Sequence variants of a minibinder against a YybH family protein

Our target is a YybH family protein from Bacillota: MSNKQAIIDKILKNEKAINERWNAGDYFGFLDCYIDDVTFVDPGIPSMFQSREEVRKKMELKFPYKEFPIVKSEYSNEKVVVSDGEDMAVLTYNLHNYIQGKNGKVLPLPLWHTTEVYQLIQGEWRIIHNHWSFAQVPELMESVQAIFTELAKED

Our starting design is a minibinder of 93 residues: SRREQKALENIREALVELMRFFVSDSDDEYFYFYAKSEDEEDGGSNELEVYGDKETQTAEMIYNGKLVMNLDFAKAFILYVMVDHYLQTNYPQ

A model of the two together, with the target as the first chain:
């Protein structure tokens, strides 16, 4: 196994373990991998956060994620690119989480895309940047435009 | 505008209640949400209706008498995040 392959395997294993902690109700455990001045963006924030503390504060108040417990995570398109110096890496993947309602129905959450930039710091792989986004749903975008068109109409 | 803000706040509330309905163990098979924002100074009103069906796990969002969106849980989730983000950006507390 190459040094790069060992790094790839470790990053993927740690990421999946972090997601399992989230699914088990540890909504702050993912911050353990972040540096203090991490940059972070997801669809629910108005601007890019510049610190782990900003990310933590947002997650304290975040509906809807905490209300709908995840029972299953599906991963696809996992890729880790490791720098030639073996001190930087980029993880990308798709995440498809599922919830289970009290009615027993299993329902999909939206499909996520993520980019995570890692740096090796004092022997540990830490996240310096994380970008989460939803996969595009073209019909949803058209419907949003229809809502704003109706809002803009004058009497 | 205040009209836009109120309309979007009603949409956000409807989406929260719809998502809760889809996952609930209640005996209700159908969901209905209605909100009307009236502003005499603006000279008009905005009506929001959402009709949900637990069996199919789908809903229709009707705005001012027009079907504007067909929803399931995942779409309601995305739309909630988008609307909440827009409100945070354009109408900060």
């Amino acid at each position: 196994m190459s040094n790069k392959q060992a790094i790839i395997d470790k990053i993927l294993k740690n990421e999946k373990a972090i997601n399992e902690r989230w699914n088990a109700g540890d909504y702050f455990g993912f911050l353990d991998c972040y540096i203090d001045d991490v940059t972070f963006v997801d669809p629910g924030i108005p601007s890019m956060f510049q610190s782990r503390e900003e990310v933590r504060k947002k997650m304290e108040l975040k509906f809807p994620y905490k209300e709908f417990p995840i029972v299953k995570s599906e991963y696809s398109n996992e890729k880790v690119v490791v720098s030639d110096g073996e001190d930087m890496a980029v993880l990308t993947y798709n995440l498809h989480n599922y919830i289970q309602g009290k009615n027993g129905k299993v329902l999909p959450l939206p499909l996520w895309h993520t980019t995570e930039v890692y740096q090796l710091i004092q022997g540990e792989w830490r996240i310096i940047h994380n970008h989460w986004s939803f996969a595009q749903v073209p019909e949803l975008m058209e419907s949003v435009q229809a809502i704003f068109t109706e809002l803009a109409k004058e009497d | 505008s205040r009209r836009e803000q109120k309309a979007l706040e009603n949409i956000r509330e409807a989406l929260v209640e719809l998502m809760r309905f889809f996952v609930s163990d209640s005996d209700d098979e159908y969901f209905y949400f209605y909100a009307k924002s009236e502003d005499e100074e603006d000279g008009g009103s905005n009506e929001l209706e959402v009709y949900g069906d637990k069996e199919t796990q789908t809903a229709e969002m009707i705005y001012n008498g027009k079907l504007v969106m067909n929803l399931d849980f995942a779409k309601a989730f995305i739309l909630y995040v988008m609307v909440d983000h827009y409100l945070q950006t354009n109408y900060p507390q």

The site has three main parts. Target residues including Pro43, Phe63, Phe68, Pro110 and Phe134 form a hydrophobic surface that meets the binder's two helices. A target loop around Lys102 offers hydrogen bonds, and a target helix from Glu139 to Leu151 presents nonpolar side chains alongside glutamates. Every structure and outcome here comes from computational prediction, and no binding has been measured. Each design is built on the running best and compared with it.

We begin with E55I on the binder: predicted binding is far below that of the starting design. Binder Glu55 sits in a loop and makes a backbone hydrogen bond with target Lys105. With isoleucine, the complex cannot be placed reliably. A branched, nonpolar residue may disturb this loop, though the backbone contact alone does not explain so large a loss.

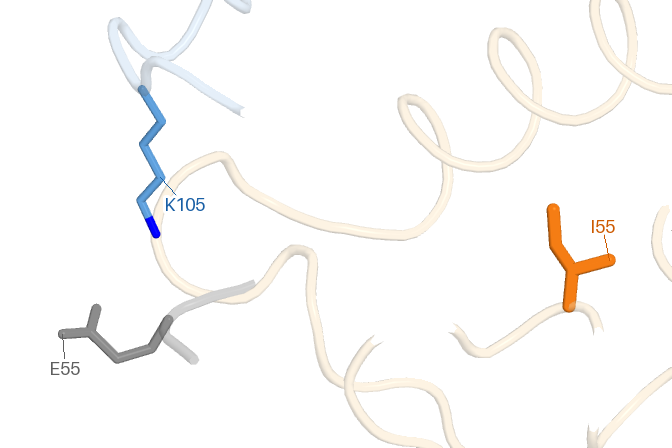
E55I laid onto the earlier pose near target Lys105, with the old side chain gray, the new one orange and the target blue. Each close-up shows one of several predicted models, with close polar atoms joined by dashes; some don't hold up in repeat predictions, and the text doesn't count them.

The E4H/L79P/V81A variant is predicted to bind far worse. Binder Glu4, in the first helix, only grazes target Phe148 and Leu151. In the second helix, Leu79 brushes target Val144, while Val81 rests against target Pro43 and Phe134. The variant has no dependable binding arrangement. Proline tends to break helices and alanine fills less space than valine, but we cannot separate the effects.

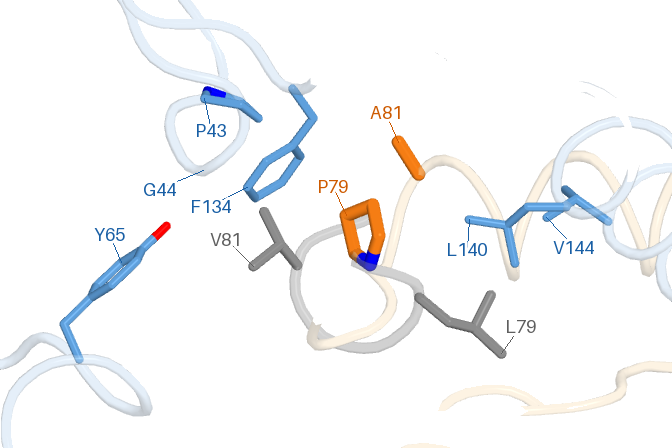
V81A and L79P laid onto the earlier pose, with target Pro43, Phe134, Leu140 and Val144.

For V23T/I78H, the computed binding verdict is an improvement. At the end of the binder's first helix, Thr23 keeps valine's contacts with target Phe68 and Gly101, and its backbone now bonds to that of Asn103 as well as Lys102. Binder His78 meets target Pro110, Phe134 and Leu140, just as isoleucine does. Elsewhere, binder Arg3 replaces Leu8 against target Leu151, and binder Ile11 reaches target Ile147. The added backbone bond may help, although neither mutation is tested alone. Both are carried forward.

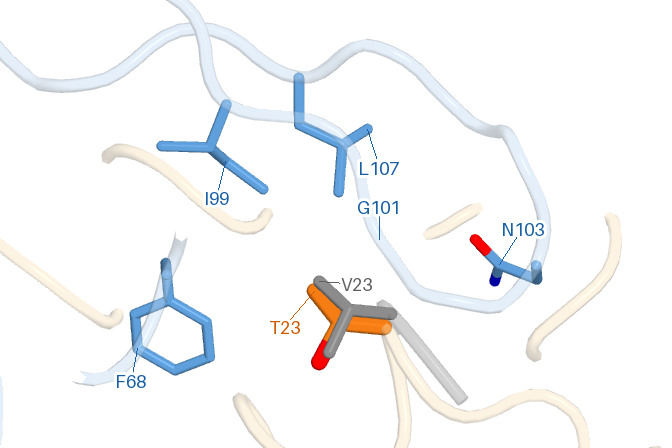
V23T with target Phe68, Gly101 and Asn103.

Against the target, H85R is expected to perform on par with the running best. His85, in the binder's second helix, lies along target Gly44, Ile45 and Pro46 and hydrogen-bonds to the Ile45 backbone. Arginine contacts only Ile45 but preserves that bond, which may be enough. We stay with histidine.

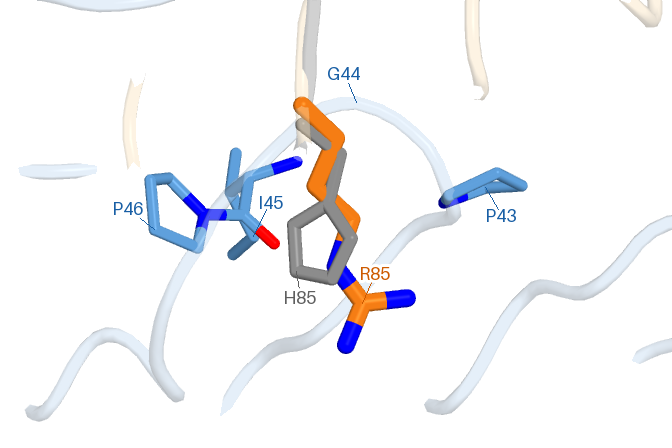
H85R beside the target loop from Pro43 to Pro46.

With M19Q/F22Y/H78R on the binder, predicted binding falls sharply. In the first helix, Met19 lies against target Phe63 and Phe68, and Phe22 makes a backbone hydrogen bond with target Asn103. Binder His78 sits among target Pro110, Phe134 and Leu140. No trustworthy complex emerges for the variant. Polar glutamine and charged arginine plausibly suit these greasy surfaces poorly, but the blame cannot be assigned.

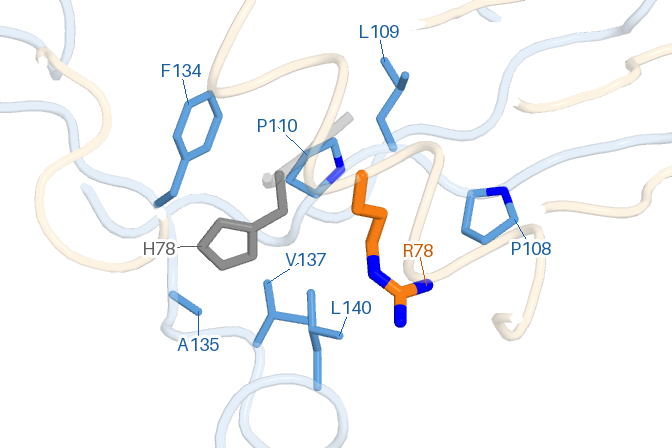
H78R with target Pro110, Phe134 and Leu140.

The S24D/F77Y variant binds about equally, according to the prediction. In a binder loop, Asp24 retains serine's backbone hydrogen bond with target Asn103. In the second helix, Tyr77 keeps target Pro64, Leu109, Pro110 and Phe134 while losing Tyr65 and Phe68. Either aromatic ring seems to serve, and neither mutation is kept.

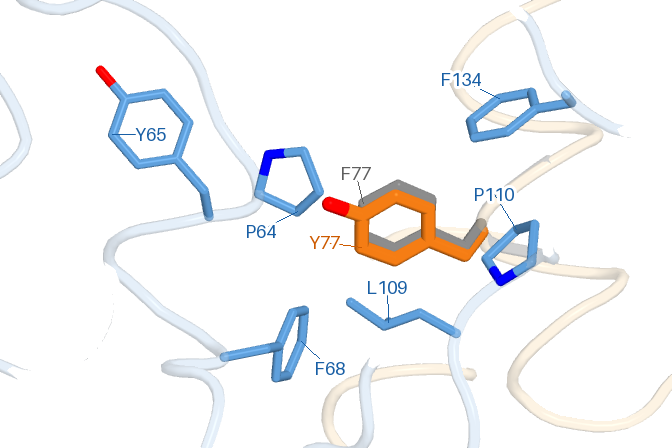
F77Y among target Pro64, Tyr65, Phe68, Leu109, Pro110 and Phe134.

The predicted verdict on E4V/K66V/K75L is much weaker binding. In the running best, Glu4 touches target Phe148. Binder Lys66, on the fourth strand, forms a salt bridge with target Glu150, and Lys75, on the second helix, forms one with target Glu139. The variant cannot be positioned with any certainty. Removing both charge pairs is a possible cause, though the change at position 4 may contribute.

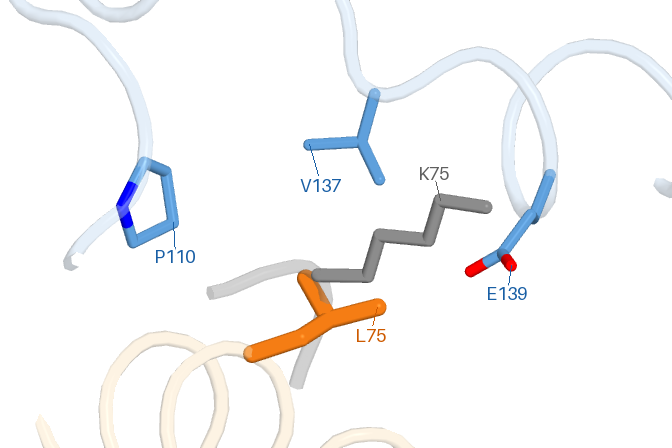
K75L with target Pro110, Val137 and Glu139.

K75R is modelled as performing on par with the running best. Lysine's salt bridge with target Glu139 gives way to glancing contacts between arginine and target Glu139 and Leu140. That bridge therefore appears dispensable, at least while a positive charge remains nearby. Lysine stays.

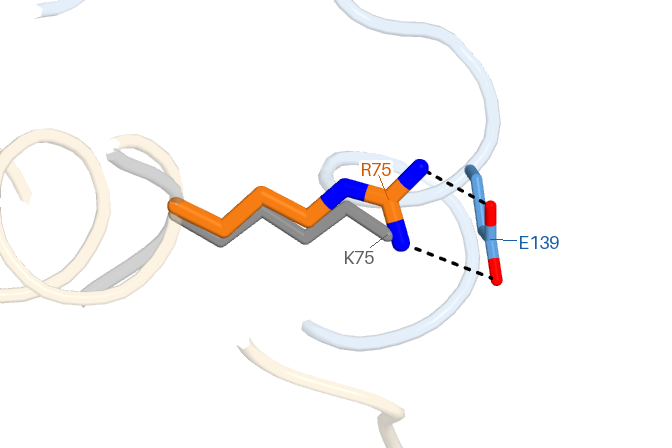
K75R beside target Glu139.

T23F/Q57G on the binder leaves predicted binding flat. Phe23 spreads farther than threonine, adding contacts with target Pro69, Ile99 and Gln100, but loses the backbone bond to Asn103. On the binder's third strand, Gly57 gives up glutamine's contacts with target Lys105 and Leu107. Gains and losses may cancel, and the running best is unchanged.

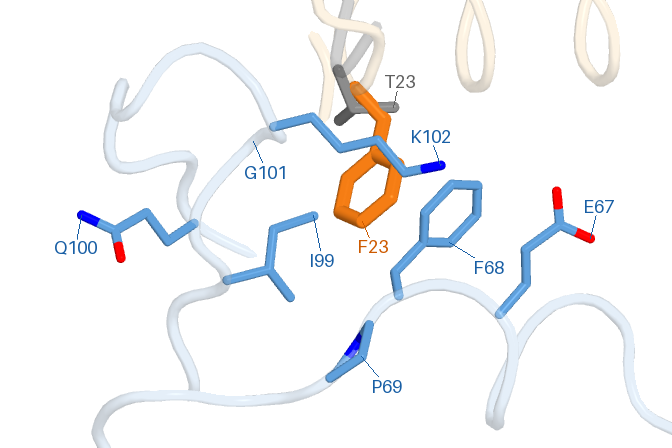
T23F with target Phe68, Pro69 and Ile99 through Lys102.

The S24A variant is expected to bind about equally well. The hydrogen bond from this binder loop position to target Asn103 survives with alanine, as it does with aspartate. That makes sense for a bond made through the backbone. We keep serine.

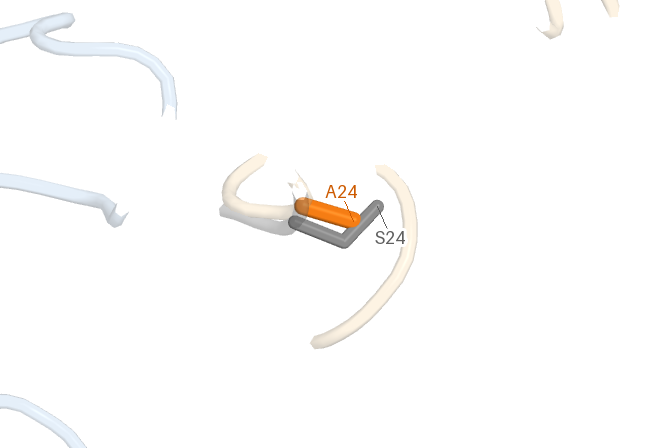
S24A, with no target residue close enough to be drawn.

For L8K, the computed verdict is steady binding. Leu8, in the binder's first helix, leans on target Phe148, and lysine does too, presumably through its hydrocarbon stem. Binder Arg3 lets go of target Leu151 at no evident cost. The mutation is not retained.

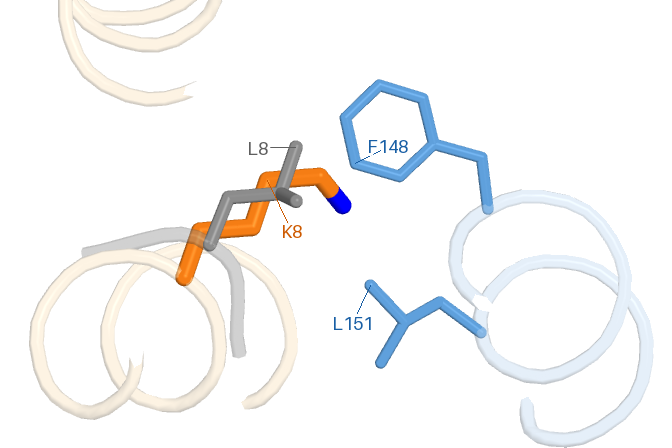
L8K with target Phe148 and Leu151.

Against the target, E4I/Y63L/H85R is predicted to outperform the running best. Binder Ile4 meets target Leu151, where glutamate meets Phe148. On the third strand, Leu63 keeps tyrosine's contacts with target Glu150 and Leu151 and adds Ile147. Binder Arg85 covers target Gly44 to Pro46, with its hydrogen bond going to the Pro43 backbone. Binder Asn46 and Asn64 also gain contacts with the target helix, while a few others there lapse. Since H85R alone makes little difference, a better nonpolar fit at positions 4 and 63 is a reasonable inference, though the mutations may cooperate. All three are carried forward.

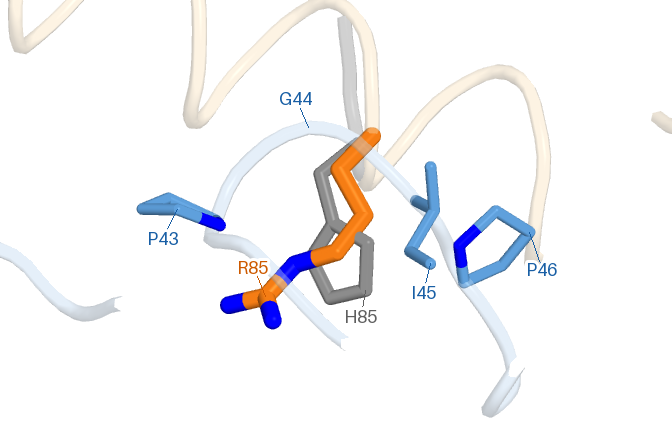
H85R with target Pro43, Gly44, Ile45 and Pro46.

With N46E/F77A on the binder, predicted binding is down. Position 46, on the second strand, touches target Leu151 either way. Binder Ala77 keeps target Tyr65 and Pro110 but loses Pro64, Leu109 and Phe134, and the binder's Val16 and Met19 slip from target Phe63 to Pro64. The missing ring is the likelier cause, though it is not tested alone. Neither mutation stays.

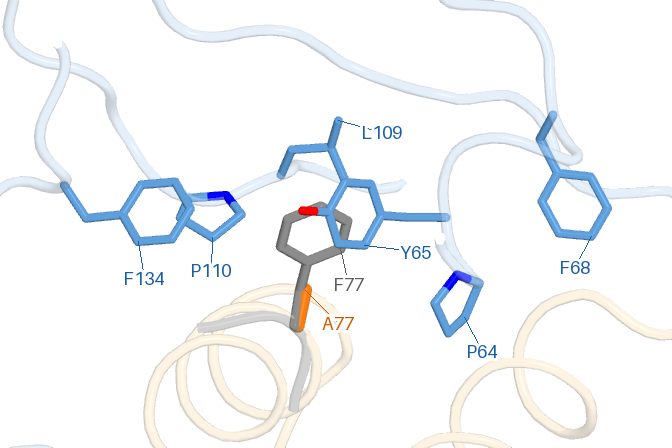
F77A among target Pro64, Tyr65, Phe68, Leu109, Pro110 and Phe134.

The M69A variant binds the target better, by prediction. Met69, on the binder's fourth strand, contacts target Leu140 and Ser143, whereas alanine hardly reaches Ser143. Meanwhile, binder Val68 gains a backbone hydrogen bond with target Ser143, and binder Leu79 reaches target Leu140. Trimming the side chain may let its neighbors settle against the target helix. This becomes the running best.

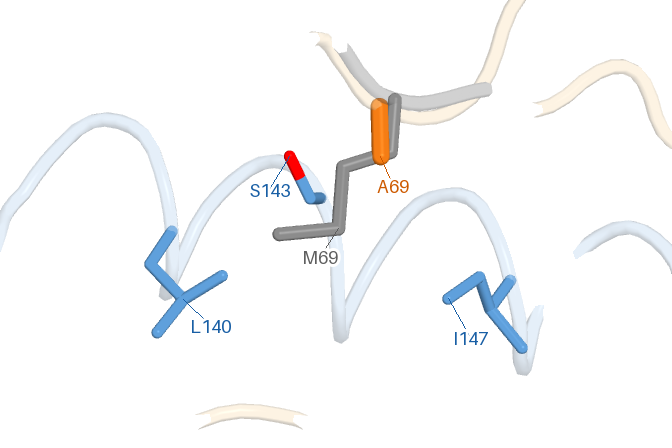
M69A with target Leu140, Ser143 and Ile147.

For V68M, the modelled verdict is greatly worsened binding. On that same binder strand, Val68 fits against target Ala146 and Ile147 while bonding to Ser143. With methionine, no reliable arrangement is found. The longer side chain may crowd the target helix, and valine is also the better strand former. We keep valine.

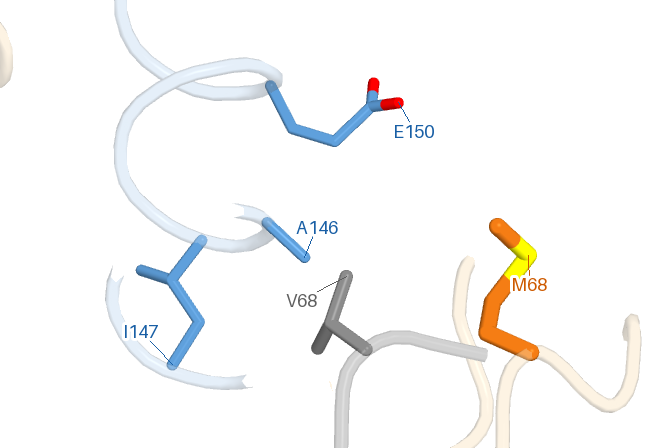
V68M laid onto the earlier pose, with target Ala146, Ile147 and Glu150.

Against the target, V16E is predicted to match the running best. In the binder's first helix, both valine and glutamate touch target Phe63. Perhaps glutamate's carbon atoms maintain the contact while its charge points toward water. The mutation is not adopted.

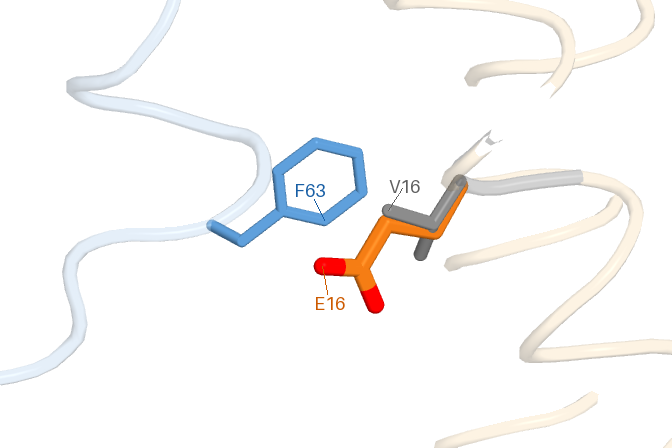
V16E beside target Phe63.

The best design overall carries E4I/V23T/Y63L/M69A/I78H/H85R. Its predicted binding is far better than that of the start, and its interface is modelled with confidence. Here is its sequence: SRRIQKALENIREALVELMRFFTSDSDDEYFYFYAKSEDEEDGGSNELEVYGDKETQTAEMILNGKLVANLDFAKAFHLYVMVDRYLQTNYPQ

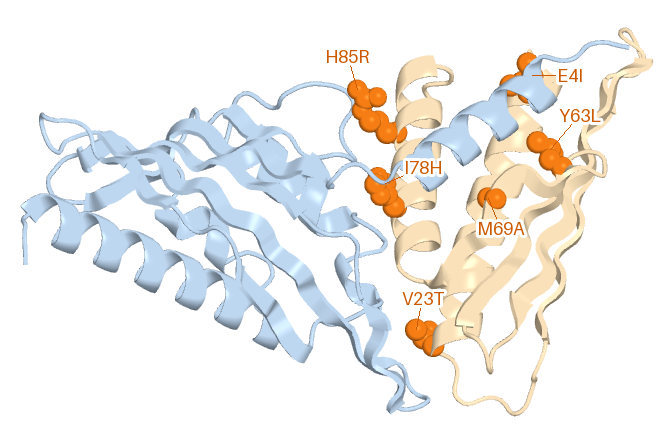
The final complex, with the target pale blue, the binder pale orange and side chains that differ from the start as orange spheres.

So what does this target want from a binder? On its hydrophobic surface, the predictions favor an aromatic ring at binder position 77, accompanied in the best design by Met19, Phe73, His78 and Val81. Along the target helix, they favor compact residues, alanine at binder position 69 and valine at 68, with aliphatic side chains at 4 and 63 supported only in combination. The target's loops take hydrogen bonds from the binder backbone at 22 to 24 and from histidine or arginine at 85. Binder positions 8, 16 and 24 tolerate the substitutions tried.

The predictions argue directly against isoleucine at binder position 55 and methionine at 68. Less certainly, because the mutations come in groups, they discourage proline in the second helix, alanine at 77 or 81, glutamine at 19, arginine at 78, and removing both positive charges that face target Glu139 and Glu150.